# Fitting a nanobody to holo-[acyl-carrier-protein] synthase

The surface covered by this nanobody was built from several helices, a short piece of strand and a glycine-rich loop. It belonged to holo-[acyl-carrier-protein] synthase from Myxococcia. All structures and binding outcomes described here were computed, and none was measured.

Target sequence: MRGIGTDIVDVRRLSRSMRRQASFVEMVFSENERRFCDAQPRPDRHYAARFAAKEAFLKALGMGVFGGVALREIEVVREPGGASLLRLGPTAAAALRQAGGDHPLLSLSHQREMALAFVVVP

Starting nanobody: QVQLQESGGGLVQPGGSLRLSCAASGSISSDSQVGWYRQAPGKQREPVAISDGAGRPGYAEPVKGRFTISRDNAQNKVYLQMNSLKPEDTAVYYCWLLDFSSFSLSWGQGTQVTVSS

Residues are numbered sequentially along each chain, without an antibody numbering scheme. Each trial made one substitution in the incumbent, the best design up to that point.

## 1. F103N

Binder Phe103, in CDR3, lay against target Val9, Arg13, Leu14, Phe24 and Phe51, and its backbone hydrogen-bonded to Ser17. Carrying F103N, the complex was predicted to be far less stable than the incumbent. No reliable pose emerged. A small polar amide was probably a poor occupant for this largely hydrophobic pocket.

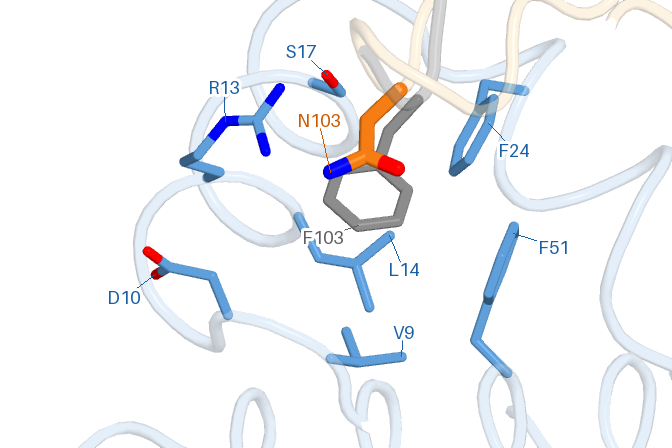
F103N, overlaid on the earlier pose, with the old side chain gray, the new one orange, and target residues including Leu14, Phe24 and Phe51 blue. These views use one predicted model apiece and draw its polar contacts as dashes; the discussion ignores those that don't recur across predictions.

## 2. S102T

The neighboring CDR3 residue, Ser102, made a hydrogen bond from its backbone to target Ser17. The S102T variant's predicted affinity stayed about level with the incumbent's, and serine was retained. Threonine made the same bond, which presumably depended little on the side chain.

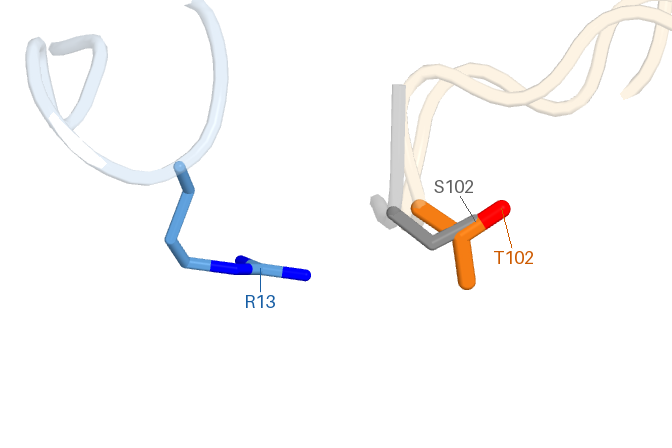
S102T beside target Arg13.

## 3. L105H

Further along CDR3, Leu105 rested on target Ser23, Phe24 and Met27, with its backbone hydrogen-bonded to Gln21. Modelled engagement of the target by the L105H variant waned sharply. The variant could not be placed with confidence. A flat, polar imidazole was likely a poor replacement for leucine against phenylalanine and methionine.

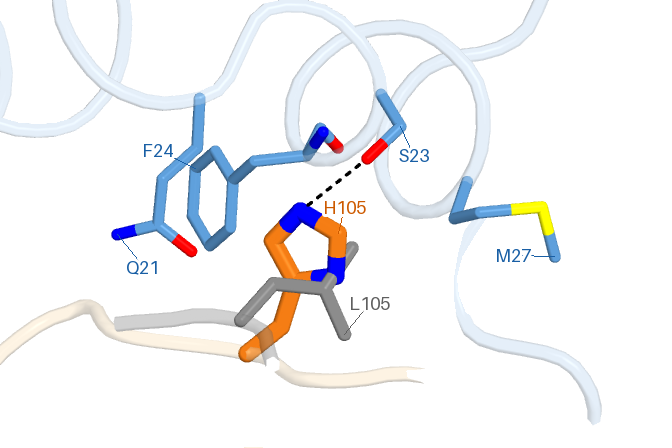
L105H with target Gln21, Ser23, Phe24 and Met27.

## 4. I50P

Ile50, in CDR2, contacted Gly68 and Ala70 of the target's glycine-rich loop. With I50P, the computed complex appeared about as stable as the incumbent, which kept its place. Proline only grazed target Gly68, suggesting that isoleucine's contacts contributed little in this design.

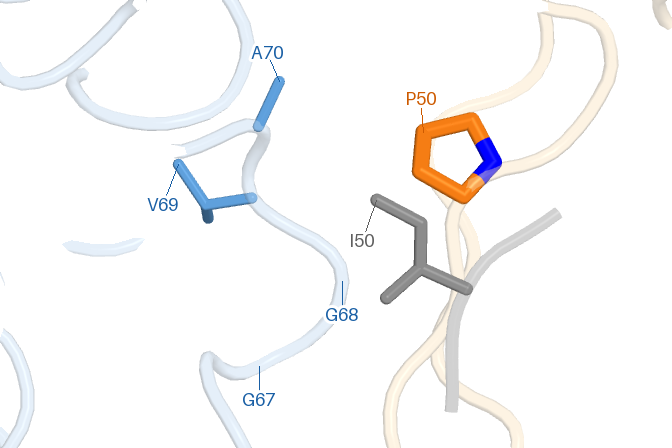
I50P beside the target loop from Gly67 to Ala70.

## 5. Q33H

Gln33, in CDR1, formed a hydrogen bond to the backbone of target Val69. The Q33H variant's predicted affinity sank far below the incumbent's. Its binding mode was uncertain. Histidine can also form hydrogen bonds, but its rigid ring may not have fitted where a slender, flexible chain did.

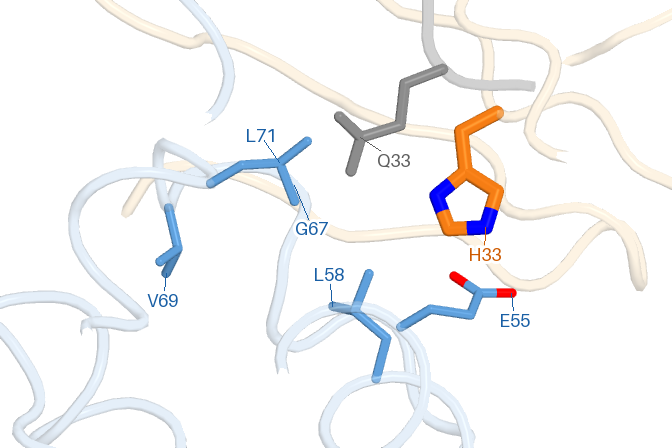
Q33H with target Glu55, Leu58, Val69 and Leu71.

## 6. L105Q

This trial put glutamine in place of binder Leu105, which covered target Ser23, Phe24 and Met27. Engagement by the L105Q variant was predicted to weaken. Glutamine kept the backbone bond to target Gln21 and the contact with Phe24, and added a hydrogen bond to Ser23. However, it left target Met27, as did binder Trp96, while binder Phe103 lost target Phe24. The new polar bond apparently did not repay the lost hydrophobic packing.

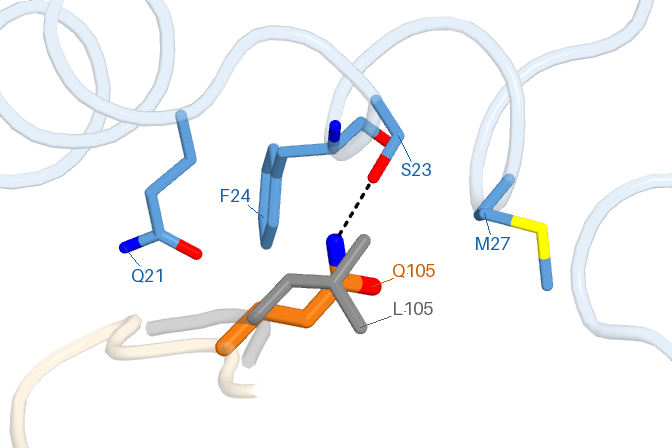
L105Q with target Gln21, Ser23, Phe24 and Met27.

## 7. G58H

Binder Gly58, in CDR2, made only glancing contact with target Gly68. Carrying G58H, the modelled complex appeared much less stable than the incumbent. No dependable pose was found. There may have been little room for a ring beside the target loop, or CDR2 may have needed glycine's backbone freedom.

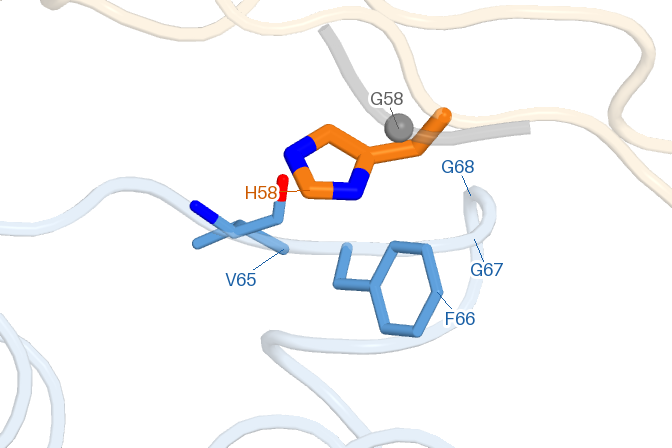
G58H beside the target loop from Val65 to Gly68.

## 8. L105T

Threonine, shorter and branched nearer the backbone, replaced binder Leu105 over target Ser23, Phe24 and Met27. The L105T variant's computed affinity fell below the incumbent's. Threonine held target Gln21 and Phe24 but no longer reached Ser23 or Met27. Binder Gln1 gained a hydrogen bond to target Gln21, whereas binder Trp107 lost its bond to target Ser23 and binder Asp52 left target Gly67. As with glutamine, poorer coverage of Met27 was a plausible cause.

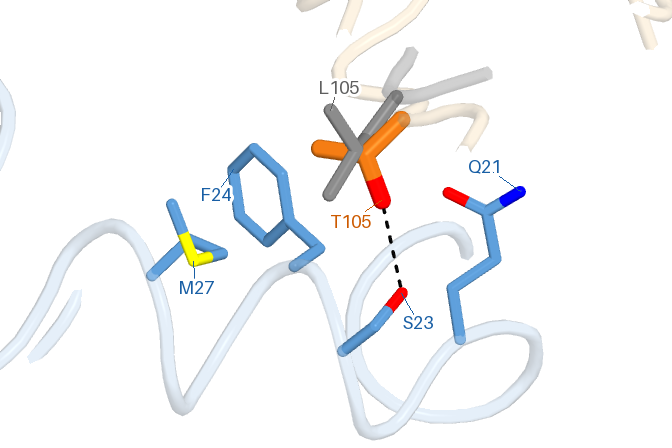
L105T with target Gln21, Ser23, Phe24 and Met27.

## 9. S102Q

Binder Ser102, linked through its backbone to target Ser17, was exchanged for the longer glutamine. Predicted engagement by the S102Q variant persisted essentially unchanged, and the substitution was not adopted. The backbone bond survived, and binder Leu98 picked up target Val28. Position 102 again seemed to act mainly through its main chain.

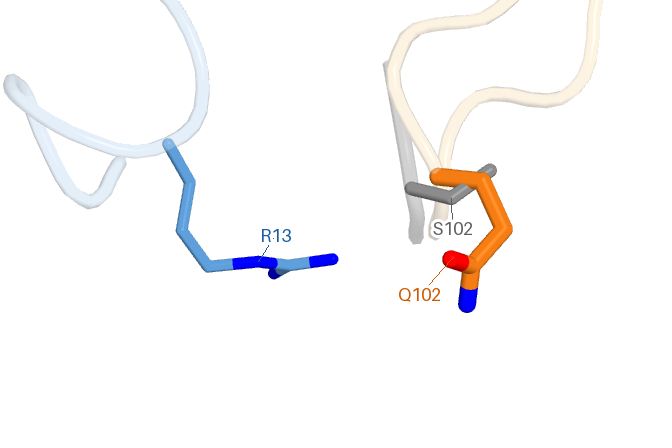
S102Q beside target Arg13.

## 10. Q33M

Methionine replaced binder Gln33, the hydrogen-bond partner of the target's Val69 backbone. With Q33M, the complex was predicted to be less stable than the incumbent. Methionine gave up that bond and leaned on target Leu71. Binder Phe100 gained target Phe51, while binder Asp52 lost target Gly67. In this setting, the added packing seemingly fell short of what was lost.

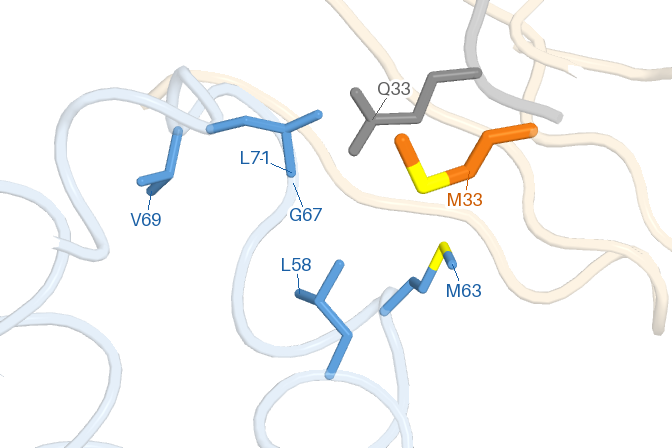
Q33M with target Leu58, Gly67, Val69 and Leu71.

## 11. Q33I

The same binder glutamine, bonded to target Val69, was next changed to isoleucine. The Q33I variant's predicted affinity dropped far below the incumbent's. No trustworthy pose was obtained. Since methionine had cost less, the missing hydrogen bond was probably only part of the problem, and branching near the backbone may have fitted badly.

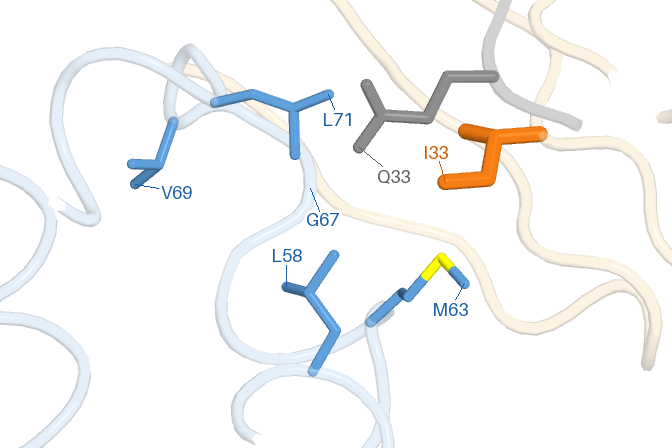
Q33I with target Leu58, Gly67, Val69 and Leu71.

## 12. L98V

Leu98, in CDR3, sat against target Phe24. Modelled engagement by the L98V variant waned greatly. Its position on the target was unresolved. Valine is also hydrophobic but one carbon shorter, so reach and shape probably mattered here.

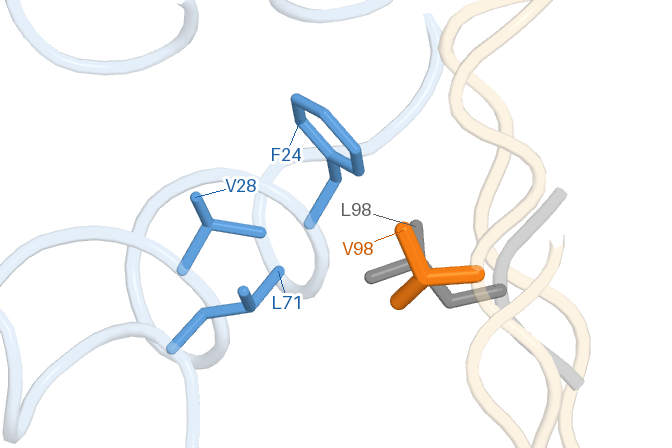
L98V with target Phe24, Val28 and Leu71.

## 13. I50H

Histidine took the place of binder Ile50, which touched target Gly68 and Ala70. Carrying I50H, the computed complex appeared less stable than the incumbent. Its contacts could not be assigned reliably. Given that proline was tolerated, the likelier difficulty was the bulk or polarity of the imidazole.

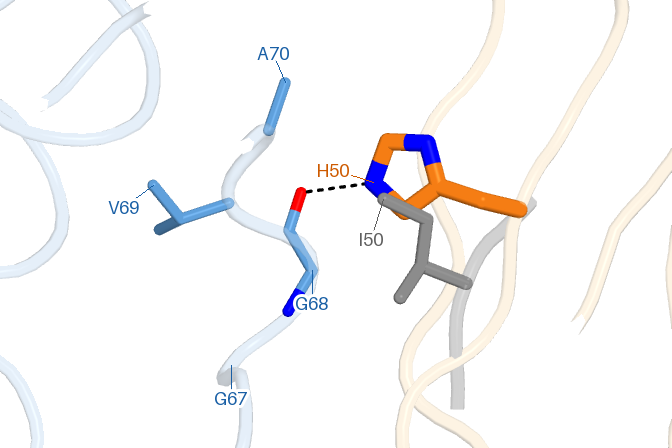
I50H beside the target loop from Gly67 to Ala70.

## 14. G58L

Binder Gly58, just brushing target Gly68, was replaced by leucine. The G58L variant's affinity was predicted to sink far below the incumbent's. No convincing pose resulted. An aliphatic side chain had now fared like a polar ring, which suggested a constraint of space or backbone shape.

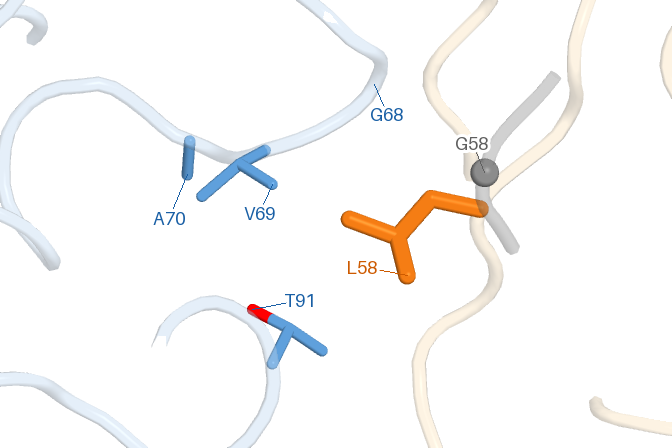
G58L with target Gly68, Val69, Ala70 and Thr91.

## 15. F103I

Isoleucine replaced binder Phe103 among target Val9, Arg13, Leu14, Phe24 and Phe51. Predicted engagement by the F103I variant intensified greatly, and it became the incumbent. Isoleucine no longer reached Val9 but kept the other contacts and the backbone bond to target Ser17. Binder Phe100 also came to rest on target Phe51. A smaller side chain that was still hydrophobic may have let CDR3 settle more comfortably, while supplying the nonpolar surface that asparagine lacked.

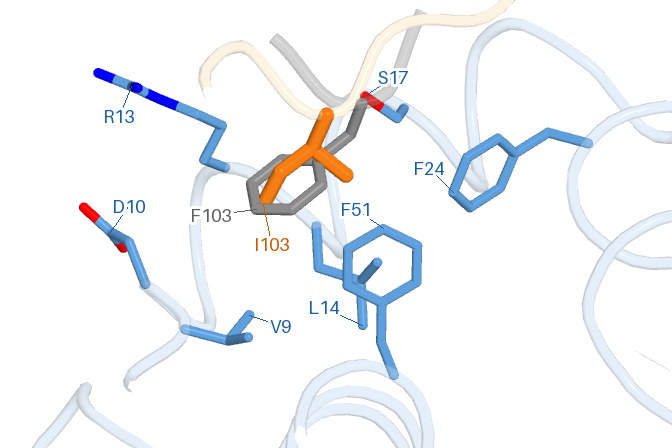
F103I with target Val9, Arg13, Leu14, Phe24 and Phe51.

## 16. Q33M

With Ile103 in place, binder Gln33 still bonded to the backbone of target Val69, and methionine was tried again. Carrying Q33M, the modelled complex appeared more stable than the incumbent, and F103I+Q33M was carried forward.

Methionine again met target Leu71, and binder Asp52 again lost target Gly67. This time, binder Ile50 moved from target Gly68 and Ala70 to Phe66 and Val69, and framework Pro47 also gained target Val69. These more hydrophobic loop contacts may have outweighed the lost bond. Only position 103 distinguished this variant from that of trial 10, so methionine's predicted value depended on a residue in another CDR.

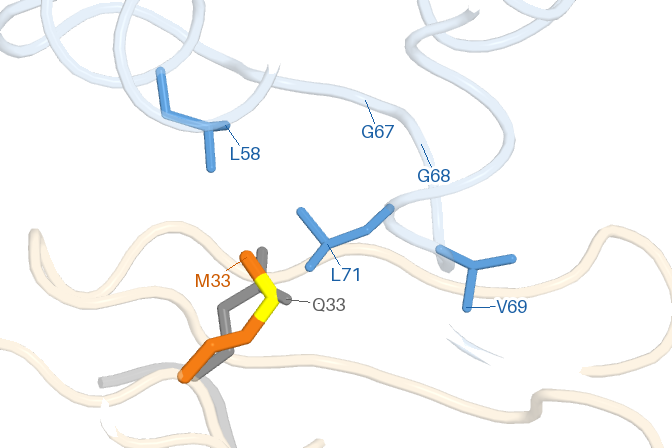
Q33M with target Leu58, Gly68, Val69 and Leu71.

## 17. G58Y

In the new incumbent, binder Gly58 lightly touched target Gly68 and Val69. The G58Y variant's computed affinity fell far below the incumbent's. Tyrosine lay along target Gly64, Val65 and Phe66 and hydrogen-bonded to the Gly64 backbone. Binder Gln1, Ile50 and Asp52 gained target Arg20, Gly67 and Met63, respectively, but binder Met33, Tyr37 and Ile50 lost target Leu71, Met27 and Val69. Accommodating the ring apparently disturbed packing worth more than the new contacts.

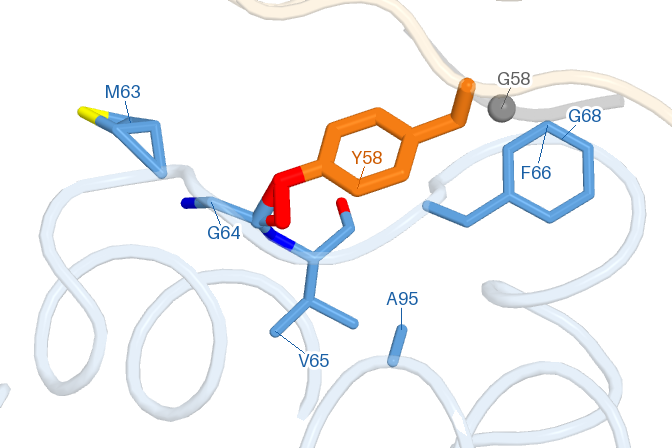
G58Y with target Met63, Gly64, Val65 and Phe66.

## 18. R56E

Arg56, in CDR2, hydrogen-bonded to the backbones of target Leu58 and Gly62 and lay against Leu61 and Val65. Engagement by the R56E variant was predicted to wane steeply. Glutamate merely skimmed target Gly64 and Val65, and binder Ile50 lost target Val69. Arginine can donate hydrogen bonds to backbone carbonyls, whereas the shorter, negatively charged glutamate cannot, which probably explained the loss.

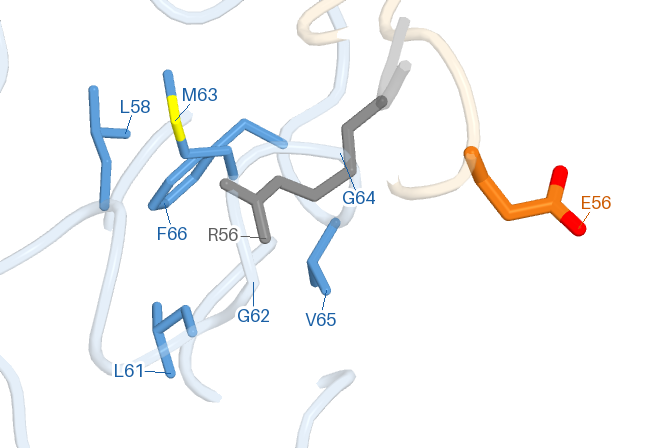
R56E with target Leu58, Leu61, Gly62, Gly64 and Val65.

## 19. I103W

Binder Ile103 nestled among target Arg13, Leu14, Phe24 and Phe51, its backbone bonded to Ser17. With I103W, the complex was predicted to be far less stable than the incumbent. The variant had no well-defined pose. Tryptophan was probably too large for a pocket that had already favored isoleucine over phenylalanine.

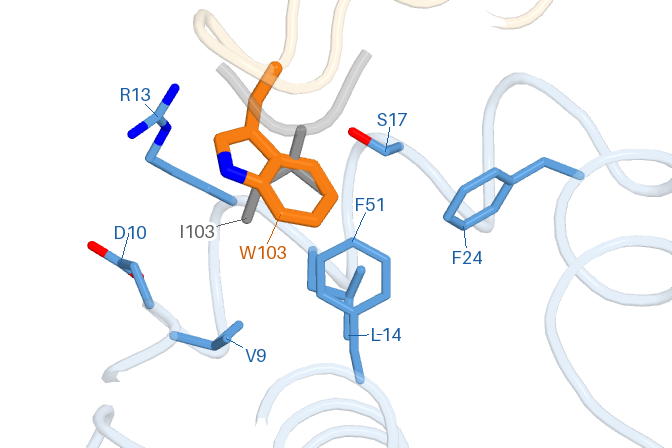
I103W with target Arg13, Leu14, Phe24 and Phe51.

## The resulting design

The best design was F103I+Q33M, which had a confidently modelled interface and was predicted to bind far better than the starting nanobody.

Final sequence: QVQLQESGGGLVQPGGSLRLSCAASGSISSDSMVGWYRQAPGKQREPVAISDGAGRPGYAEPVKGRFTISRDNAQNKVYLQMNSLKPEDTAVYYCWLLDFSSISLSWGQGTQVTVSS

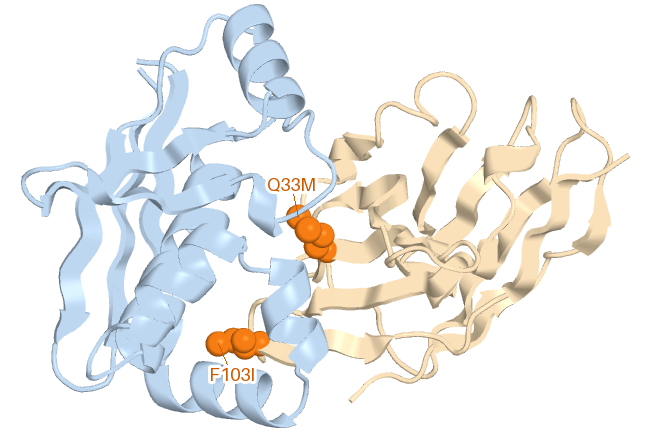
The whole final complex, with the target pale blue, the binder pale orange, and the F103I+Q33M side chains as orange spheres.

## What the target asked of a binder

The predictions favored a hydrophobic core of closely matched shape, supplied mainly by CDR3. Binder position 103 did best with isoleucine against target Leu14, Phe24 and Phe51, and poorly with a small polar or very large residue. Leucine was preferred at binder 98 and 105, covering target Phe24 and, from 105, Met27; shorter or more polar replacements were disfavored. Binder Phe100, Tyr37, Trp96 and Trp107 added to the packing, although they were never varied.

Near the glycine-rich loop, the predictions favored arginine at binder 56, bonding to the target backbone, and glycine at binder 58. An acid at the first and bulk at the second were both costly. Binder 33 called for a flexible, unbranched chain, with methionine surpassing glutamine only alongside Ile103. Binder 50 accepted isoleucine or proline in the starting design but fared worse with histidine, while binder 102 tolerated both polar replacements. Overall, the predictions favored side chains that fitted the existing hydrophobic packing over those that made new contacts at its expense.